# Side-chain substitutions in a minibinder against TFB5

An arginine near the N terminus stood out as a positive charge at a site made largely of nonpolar and acidic residues. It belonged to the target, general transcription and DNA repair factor IIH subunit TFB5 from Dothideomycetidae. All structures and binding effects described here came from computation rather than experiment.

Target sequence: MPRAVAGVLVECDPSIKAILIKIDTEHNHDFIVEDIDDEHVLVKNMKQDELKRLLKEALKDTVKEPEEGSESD

Starting 88-residue minibinder: SNSIMEKVFNVAFKMLDMMKKNEPDFAQTAYQLEKYLRKRIAAGKLKKGIRVAEILQKQAVDEAEEGKPEYAAILAEFEAVYKKYLNQ

This is the structural model for those sequences.
């Protein structure tokens, strides 16, 4: 298998990033390759969809999931 | 602005170029990191650029330890400029 850099650069607010890090810690650091800055993390290619699903589950108390003021997809 | 930071960024761009050419599985990742780095440099966020360079160095160390000696020369170059950055 390839080395550790293969990932998707995820841009998100610091509050969202904190949740991603919590999810990563709870899953034995299985998602995040590198913590880049307060708004960016590098997530394993094969795991980005699962991480997004877990994030949506963690944010389930919001009715804003369709399109929030976020410009990113 | 800081010429030693610019030298660190130049080595980071060389590492990115090697990864794009030599690591097909990392080409898209390297492209994304290059865009991030260029954007932060252009915005004057130079310490965020240094952070990317540090991350790339860590990944190049992993590649060299996994038996890819082509990273050895660029790692030596990075260490030389990065020591100067730390000592400024």
């Amino acid at each position: 298998m390839p080395r550790a850099v293969a990932g998707v650069l995820v841009e998100c607010d610091p509050s969202i990033k904190a949740i991603l890090i919590k999810i990563d810690t709870e899953h034995n650091h299985d998602f995040i390759v590198e913590d880049i800055d307060d708004e960016h993390v590098l997530v394993k290619n094969m795991k980005q969809d699962e991480l997004k699903r877990l994030l949506k589950e963690a944010l389930k108390d919001t009715v804003k999931e369709p399109e929030e003021g976020s410009e990113s997809d | 602005s800081n010429s030693i930071m610019e030298k660190v960024f130049n080595v980071a761009f060389k590492m990115l170029d090697m990864m794009k050419k030599n690591e097909p599985d990392f080409a898209q990742t390297a492209y994304q990191l290059e865009k991030y780095l260029r954007k932060r440099i252009a915005a004057g966020k130079l310490k965020k650029g240094i952070r990317v360079a540090e991350i790339l160095q860590k990944q190049a160390v992993d590649e060299a330890e996994e038996g890819k000696p082509e990273y050895a020369a660029i790692l030596a170059e990075f260490e030389a400029v990065y020591k100067k950055y730390l000592n400024q």

The binder's second and third helices lay against the target's strands and N-terminal loop. Every substitution was made in the binder and judged against the parent sequence, meaning the best design up to that point. Only improvements were carried forward.

## 1. Gln32→Ile

Predicted affinity was lower with Gln32→Ile. The glutamine, in helix 2, had rested against target Leu9 and hydrogen-bonded to its backbone. An isoleucine side chain cannot make that bond, although the variant's placement was too uncertain to establish a cause.

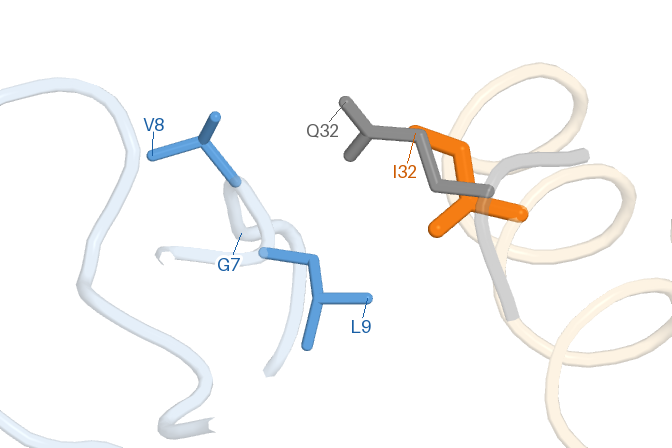
Gln32→Ile, with the old side chain in gray, the new one in orange, and target Gly7, Val8 and Leu9 in blue. The close-ups each come from a single predicted structure, whose polar contacts are dashed; the text goes by what most predictions agree on, which may be fewer bonds.

## 2. Lys48→Gln

Lys48→Gln left predicted binding essentially unchanged. In helix 3, the lysine had lain against target Asp37 and formed a salt bridge with target Asp38, whereas glutamine only grazed Asp37. That charge pair apparently contributed little.

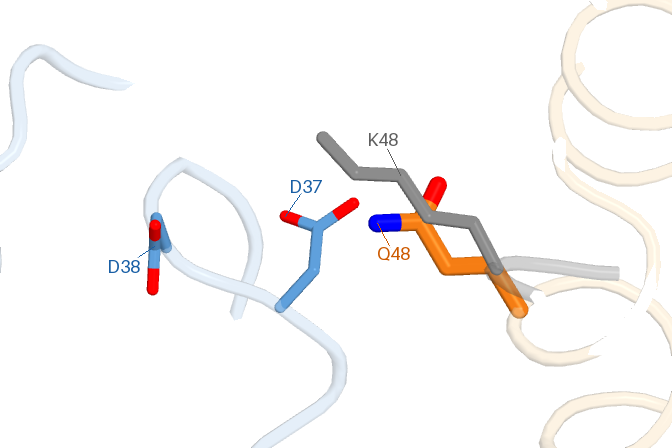
Lys48→Gln beside target Asp37 and Asp38.

## 3. Tyr36→Thr

The Tyr36→Thr variant was inferior by the score. From helix 2, tyrosine had contacted target Leu9, Ile36, Asp37 and His40, with a hydrogen bond to Asp37. Threonine was probably too short to span this patch, but its contacts could not be modelled reliably.

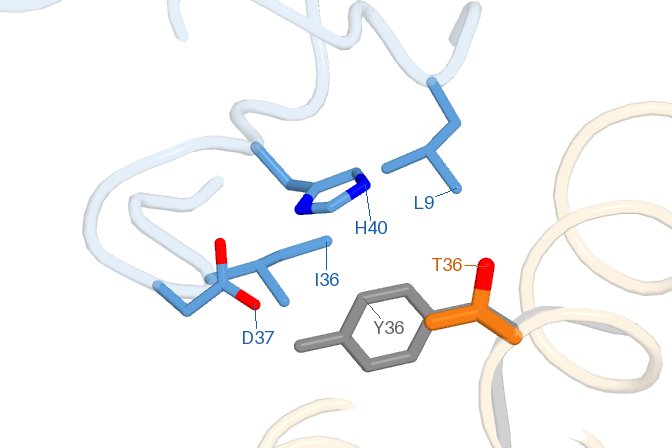
Tyr36→Thr laid onto the parent's pose, with target Leu9, Ile36, Asp37 and His40.

## 4. Thr29→Ile

Thr29→Ile was expected to reduce affinity. This helix 2 threonine had hydrogen-bonded to the backbone of target Gly7 and touched target Leu42. No dependable arrangement emerged for the variant, though loss of the hydroxyl was a plausible cause.

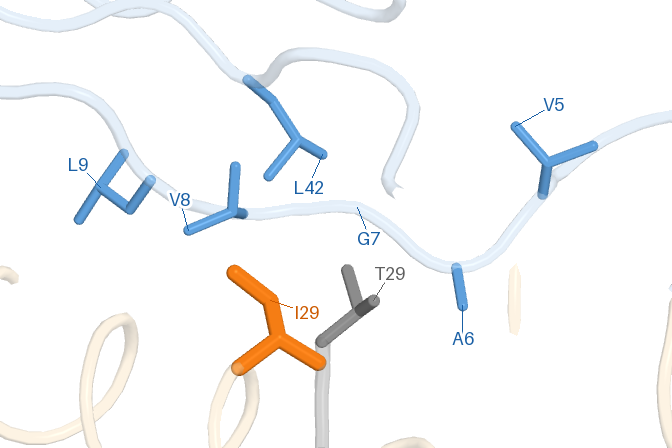
Thr29→Ile with target Val5 through Leu9 and Leu42.

## 5. Gln32→Tyr

With Gln32→Tyr, predicted binding was about the same. Whether the ring made up for glutamine's contacts with target Leu9 was unclear, because the modelled complex was uncertain. Glutamine stayed, although it was evidently not the only residue tolerated here.

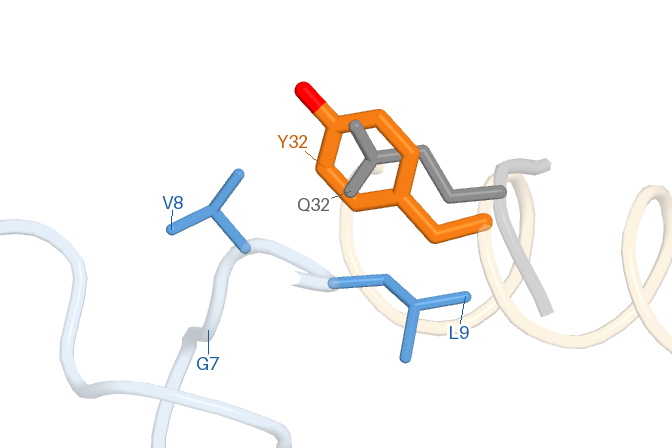
Gln32→Tyr near target Gly7, Val8 and Leu9.

## 6. Arg51→Glu

Arg51→Glu lowered predicted affinity. The helix 3 arginine had formed a salt bridge with target Glu34 and a hydrogen bond to the backbone of target Asp35. This acidic stretch would probably repel glutamate, though the variant could not be placed with confidence.

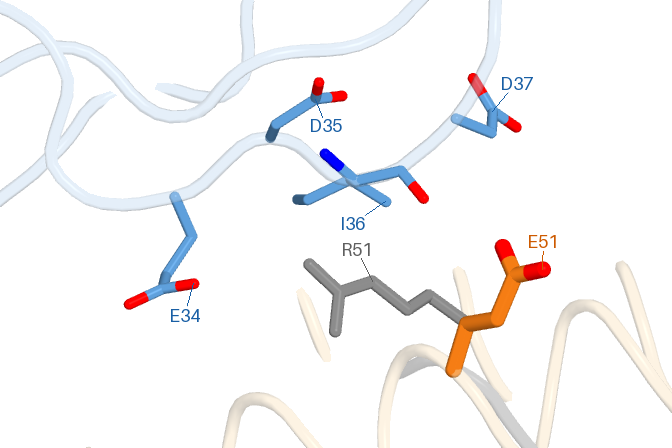
Arg51→Glu with target Glu34, Asp35, Ile36 and Asp37.

## 7. Gln32→Leu

Gln32→Leu was inferior to the parent sequence by the score. Its geometry was unresolved, but like isoleucine, leucine offered no polar group to the backbone of target Leu9. Since tyrosine had been tolerated, the position may have favored side chains capable of hydrogen bonding.

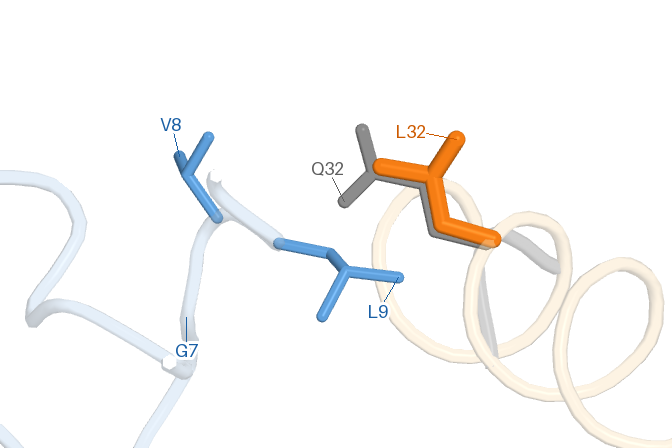
Gln32→Leu beside target Gly7, Val8 and Leu9.

## 8. Gln59→Tyr

Predicted affinity was higher with Gln59→Tyr. In helix 3, glutamine had simply leaned on target Val5; tyrosine hydrogen-bonded to that residue's backbone and packed against target Ala4. Binder Phe26 also reached target Ala4, while binder Glu23 lost its salt bridge to target Arg3. The closer fit to the loop appeared to outweigh that loss, and this variant became the parent sequence.

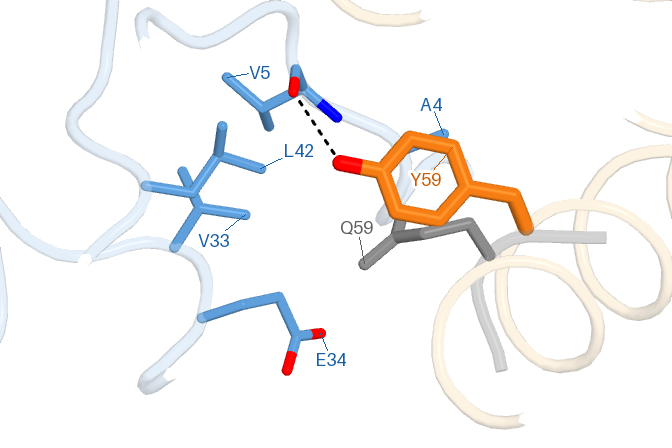
Gln59→Tyr with target Ala4, Val5, Val33, Glu34 and Leu42.

## 9. Phe26→Leu

Phe26→Leu improved predicted binding and was carried forward. The helix 2 phenylalanine had covered target Ala4, Val5 and Ala6, whereas leucine touched only the alanines. Binder Tyr59 meanwhile gained contact with target Leu42, so the smaller residue may have let the helices settle differently.

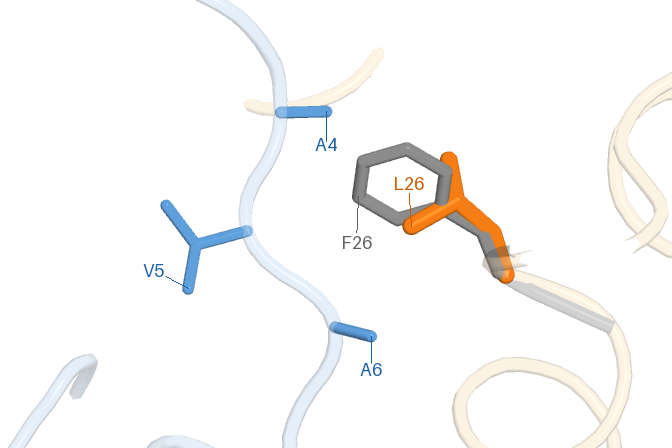
Phe26→Leu against target Ala4, Val5 and Ala6.

## 10. Lys58→Ser

Lys58→Ser made little difference to predicted affinity. The helix 3 lysine had packed against target Glu34 and paired with its charge, while serine scarcely reached it. As at binder position 48, a salt bridge seemed dispensable, perhaps because water competes well for surface charges.

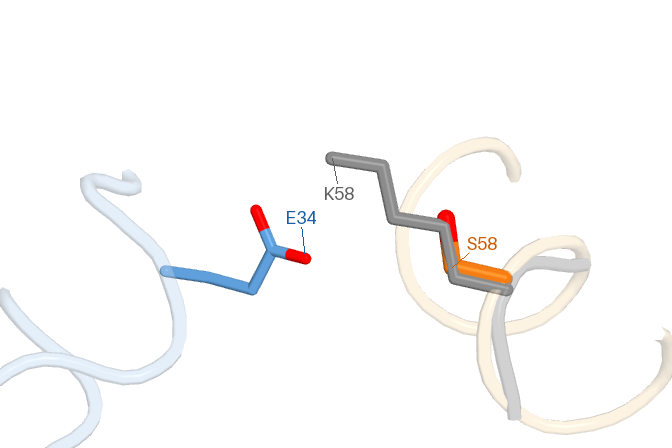
Lys58→Ser beside target Glu34.

## 11. Thr29→Val

Predicted binding was greatly reduced by Thr29→Val. Valine still touched target Gly7 but lost the backbone hydrogen bond and the contact with target Leu42. Elsewhere, binder Arg40 replaced Lys48 in a salt bridge to target Asp37, and binder Leu26 and Gln32 parted from target Ala4 and Val8, respectively. Because valine resembles threonine with a methyl in place of the hydroxyl, the comparison implicated the hydrogen bond.

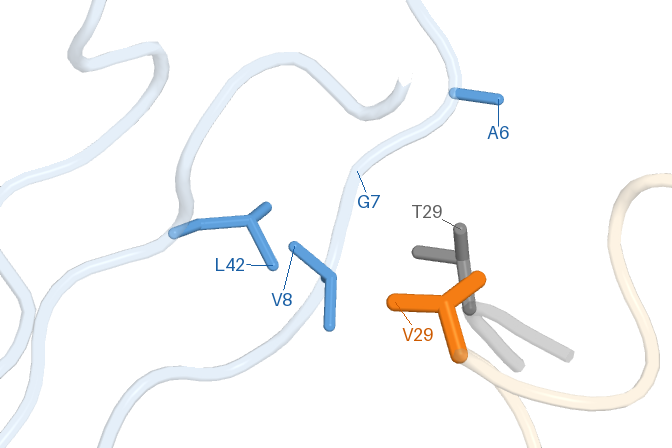
Thr29→Val with target Ala6, Gly7, Val8 and Leu42.

## 12. Lys35→Asp

The Lys35→Asp variant was comparable to its parent by the score. Neither residue made a lasting contact with the target from this helix 2 position, which probably explained why reversing the charge mattered so little.

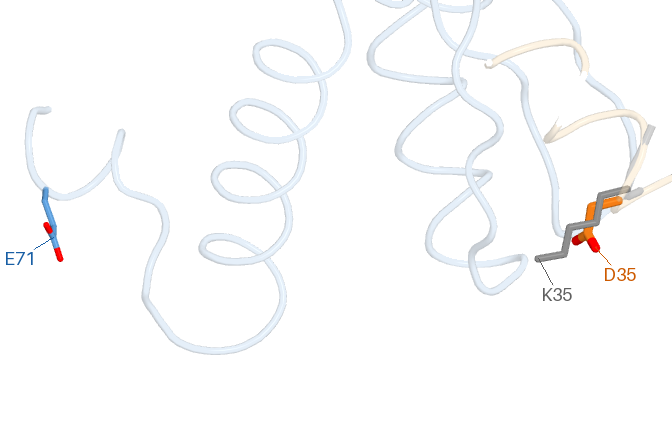
Lys35→Asp shown with target Glu71.

## 13. Glu66→Phe

After Glu66→Phe, predicted binding was effectively unchanged. Both side chains lay against target Arg3 from helix 3. Arginine can associate with either a carboxylate or an aromatic ring, and neither appeared preferable here.

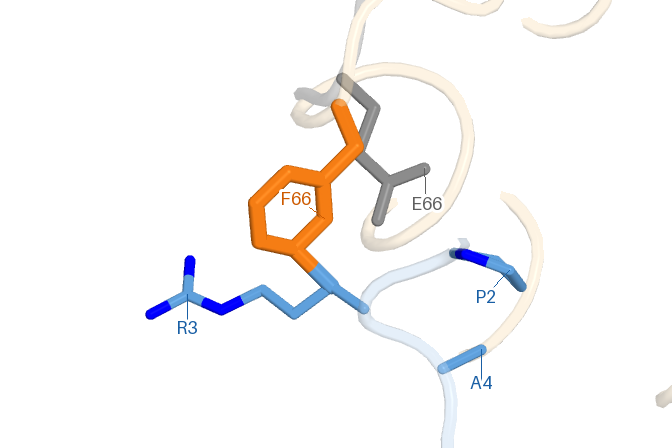
Glu66→Phe near target Pro2, Arg3 and Ala4.

## 14. Tyr59→Leu

Tyr59→Leu was expected to reduce affinity sharply. Tyrosine had bridged target Ala4 and Leu42 while bonding to the backbone of target Val5. The variant yielded no trustworthy geometry, but the poorer results with both leucine and glutamine suggested a need for tyrosine's combination of ring and hydroxyl.

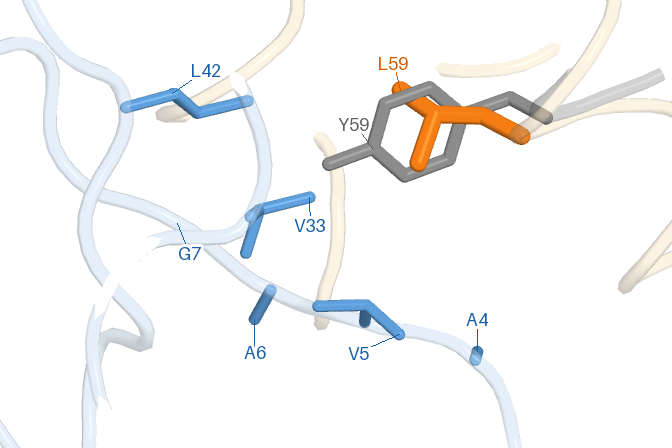
Tyr59→Leu with target Ala4 through Gly7, Val33 and Leu42.

## 15. Gln32→Arg

Gln32→Arg gave much lower predicted affinity. In this parent, glutamine had contacted target Val8 and Leu9 and bonded to the latter's backbone. Arginine's contacts remained uncertain, but hydrogen-bonding ability alone was apparently insufficient: the residues that fared best here, glutamine and tyrosine, were also uncharged.

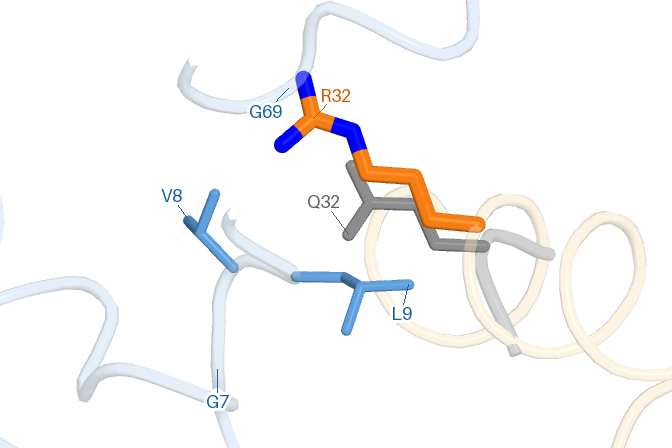
Gln32→Arg with target Gly7, Val8, Leu9 and Gly69.

## 16. Tyr36→Phe

By the score, Tyr36→Phe was far inferior. Phenylalanine preserved the packing against target Leu9, Ile36 and His40 but neither touched nor hydrogen-bonded to target Asp37. As only the hydroxyl had been removed, its bond to the aspartate was probably important.

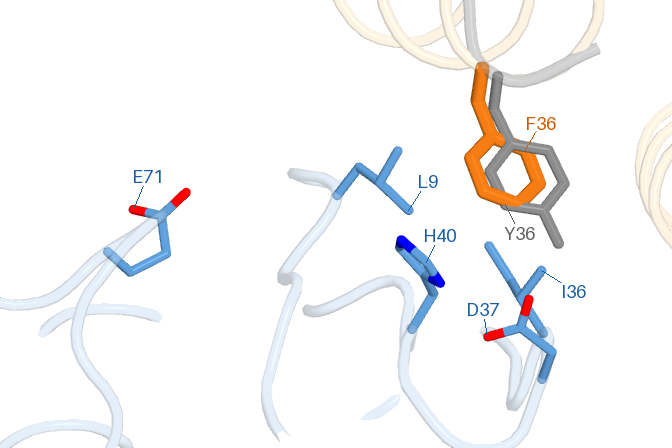
Tyr36→Phe with target Leu9, Ile36, Asp37, His40 and Glu71.

## 17. Glu63→Leu

Glu63→Leu was expected to enhance affinity and joined the parent sequence. The helix 3 glutamate had only brushed target Ala4, whereas leucine packed against it, plausibly a better partner for alanine's methyl group. Binder Glu66 also gained a hydrogen bond to that alanine's backbone, while binder Gln32 lost contact with target Val8.

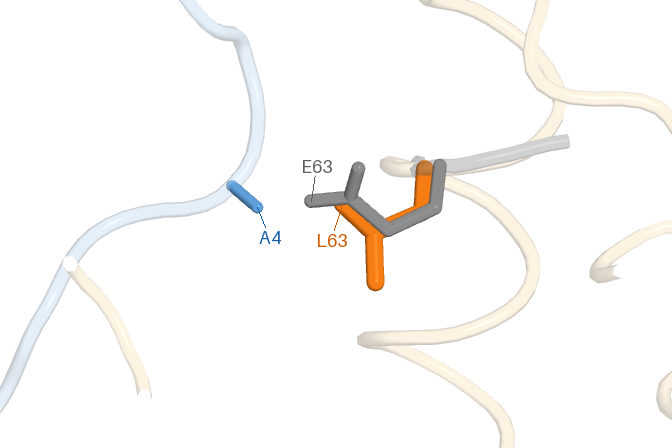
Glu63→Leu beside target Ala4.

## 18. Thr29→Val

Repeated in the new parent sequence, Thr29→Val lowered predicted affinity, though less severely than before. Valine contacted both Gly7 and Leu42 of the target, while binder Leu26 and Lys48 lost packing with target Ala4 and Asp37, respectively. The missing hydroxyl, common to every substitution at this position, remained the likeliest explanation.

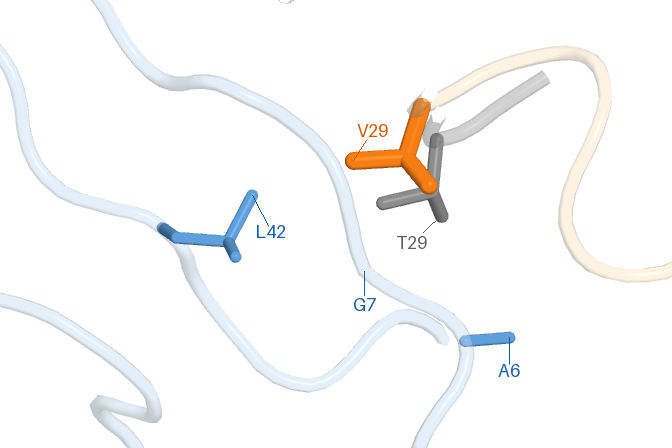
Thr29→Val with target Ala6, Gly7 and Leu42.

## 19. Leu26→Phe

The reversion Leu26→Phe left predicted binding about level, so leucine stayed. The ring added target Val5 to the contacts with target Ala4 and Ala6, but binder Thr29, Lys48 and Tyr59 lost packing with target Leu42, Asp37 and Ala4, respectively. The contacts did not readily explain why leucine's earlier advantage had faded.

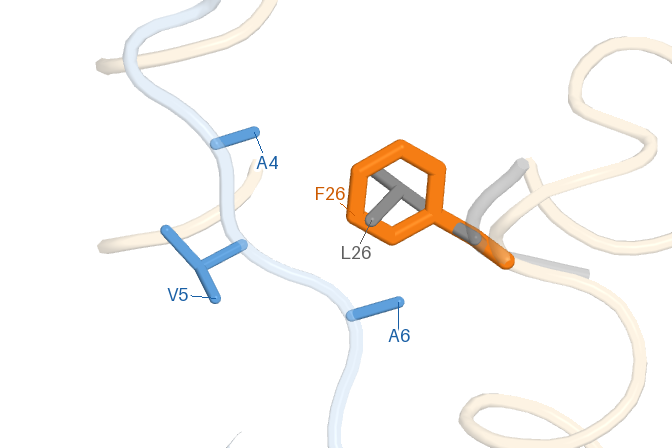
Leu26→Phe against target Ala4, Val5 and Ala6.

## The resulting design and the target's preferences

The best design combined Phe26→Leu/Gln59→Tyr/Glu63→Leu. Its predicted affinity was far higher than that of the starting sequence, and its interface was modelled with confidence.

Final sequence: SNSIMEKVFNVAFKMLDMMKKNEPDLAQTAYQLEKYLRKRIAAGKLKKGIRVAEILQKYAVDLAEEGKPEYAAILAEFEAVYKKYLNQ

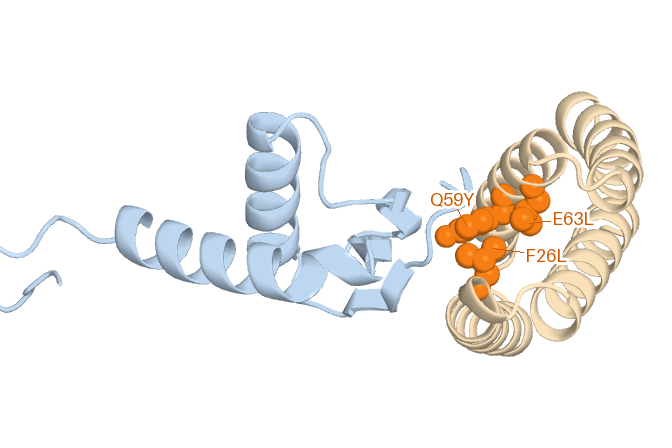
The final complex, with the target in pale blue, the binder in pale orange and the side chains that differ from the start as orange spheres.

The predictions favored uncharged side chains that combined packing with a hydrogen bond. On binder helix 2, these were Thr29 and Gln32, facing the backbone of target Gly7 and Leu9, and Tyr36, reaching target Asp37. On helix 3, Tyr59 played the same part at the backbone of target Val5. Around target Ala4, the predictions favored nonpolar cover, with leucine at binder position 63 and leucine or, in the final background, phenylalanine at position 26.

Charge mattered selectively. Arginine was preferred to glutamate at binder position 51, opposite target Glu34 and Asp35, whereas the substitutions at binder positions 35, 48, 58 and 66 had little computed effect. The binder changes to avoid, by these predictions, were removing the hydroxyl at position 29, replacing either Tyr36 or Tyr59, putting an aliphatic residue or arginine at position 32, and making position 51 acidic.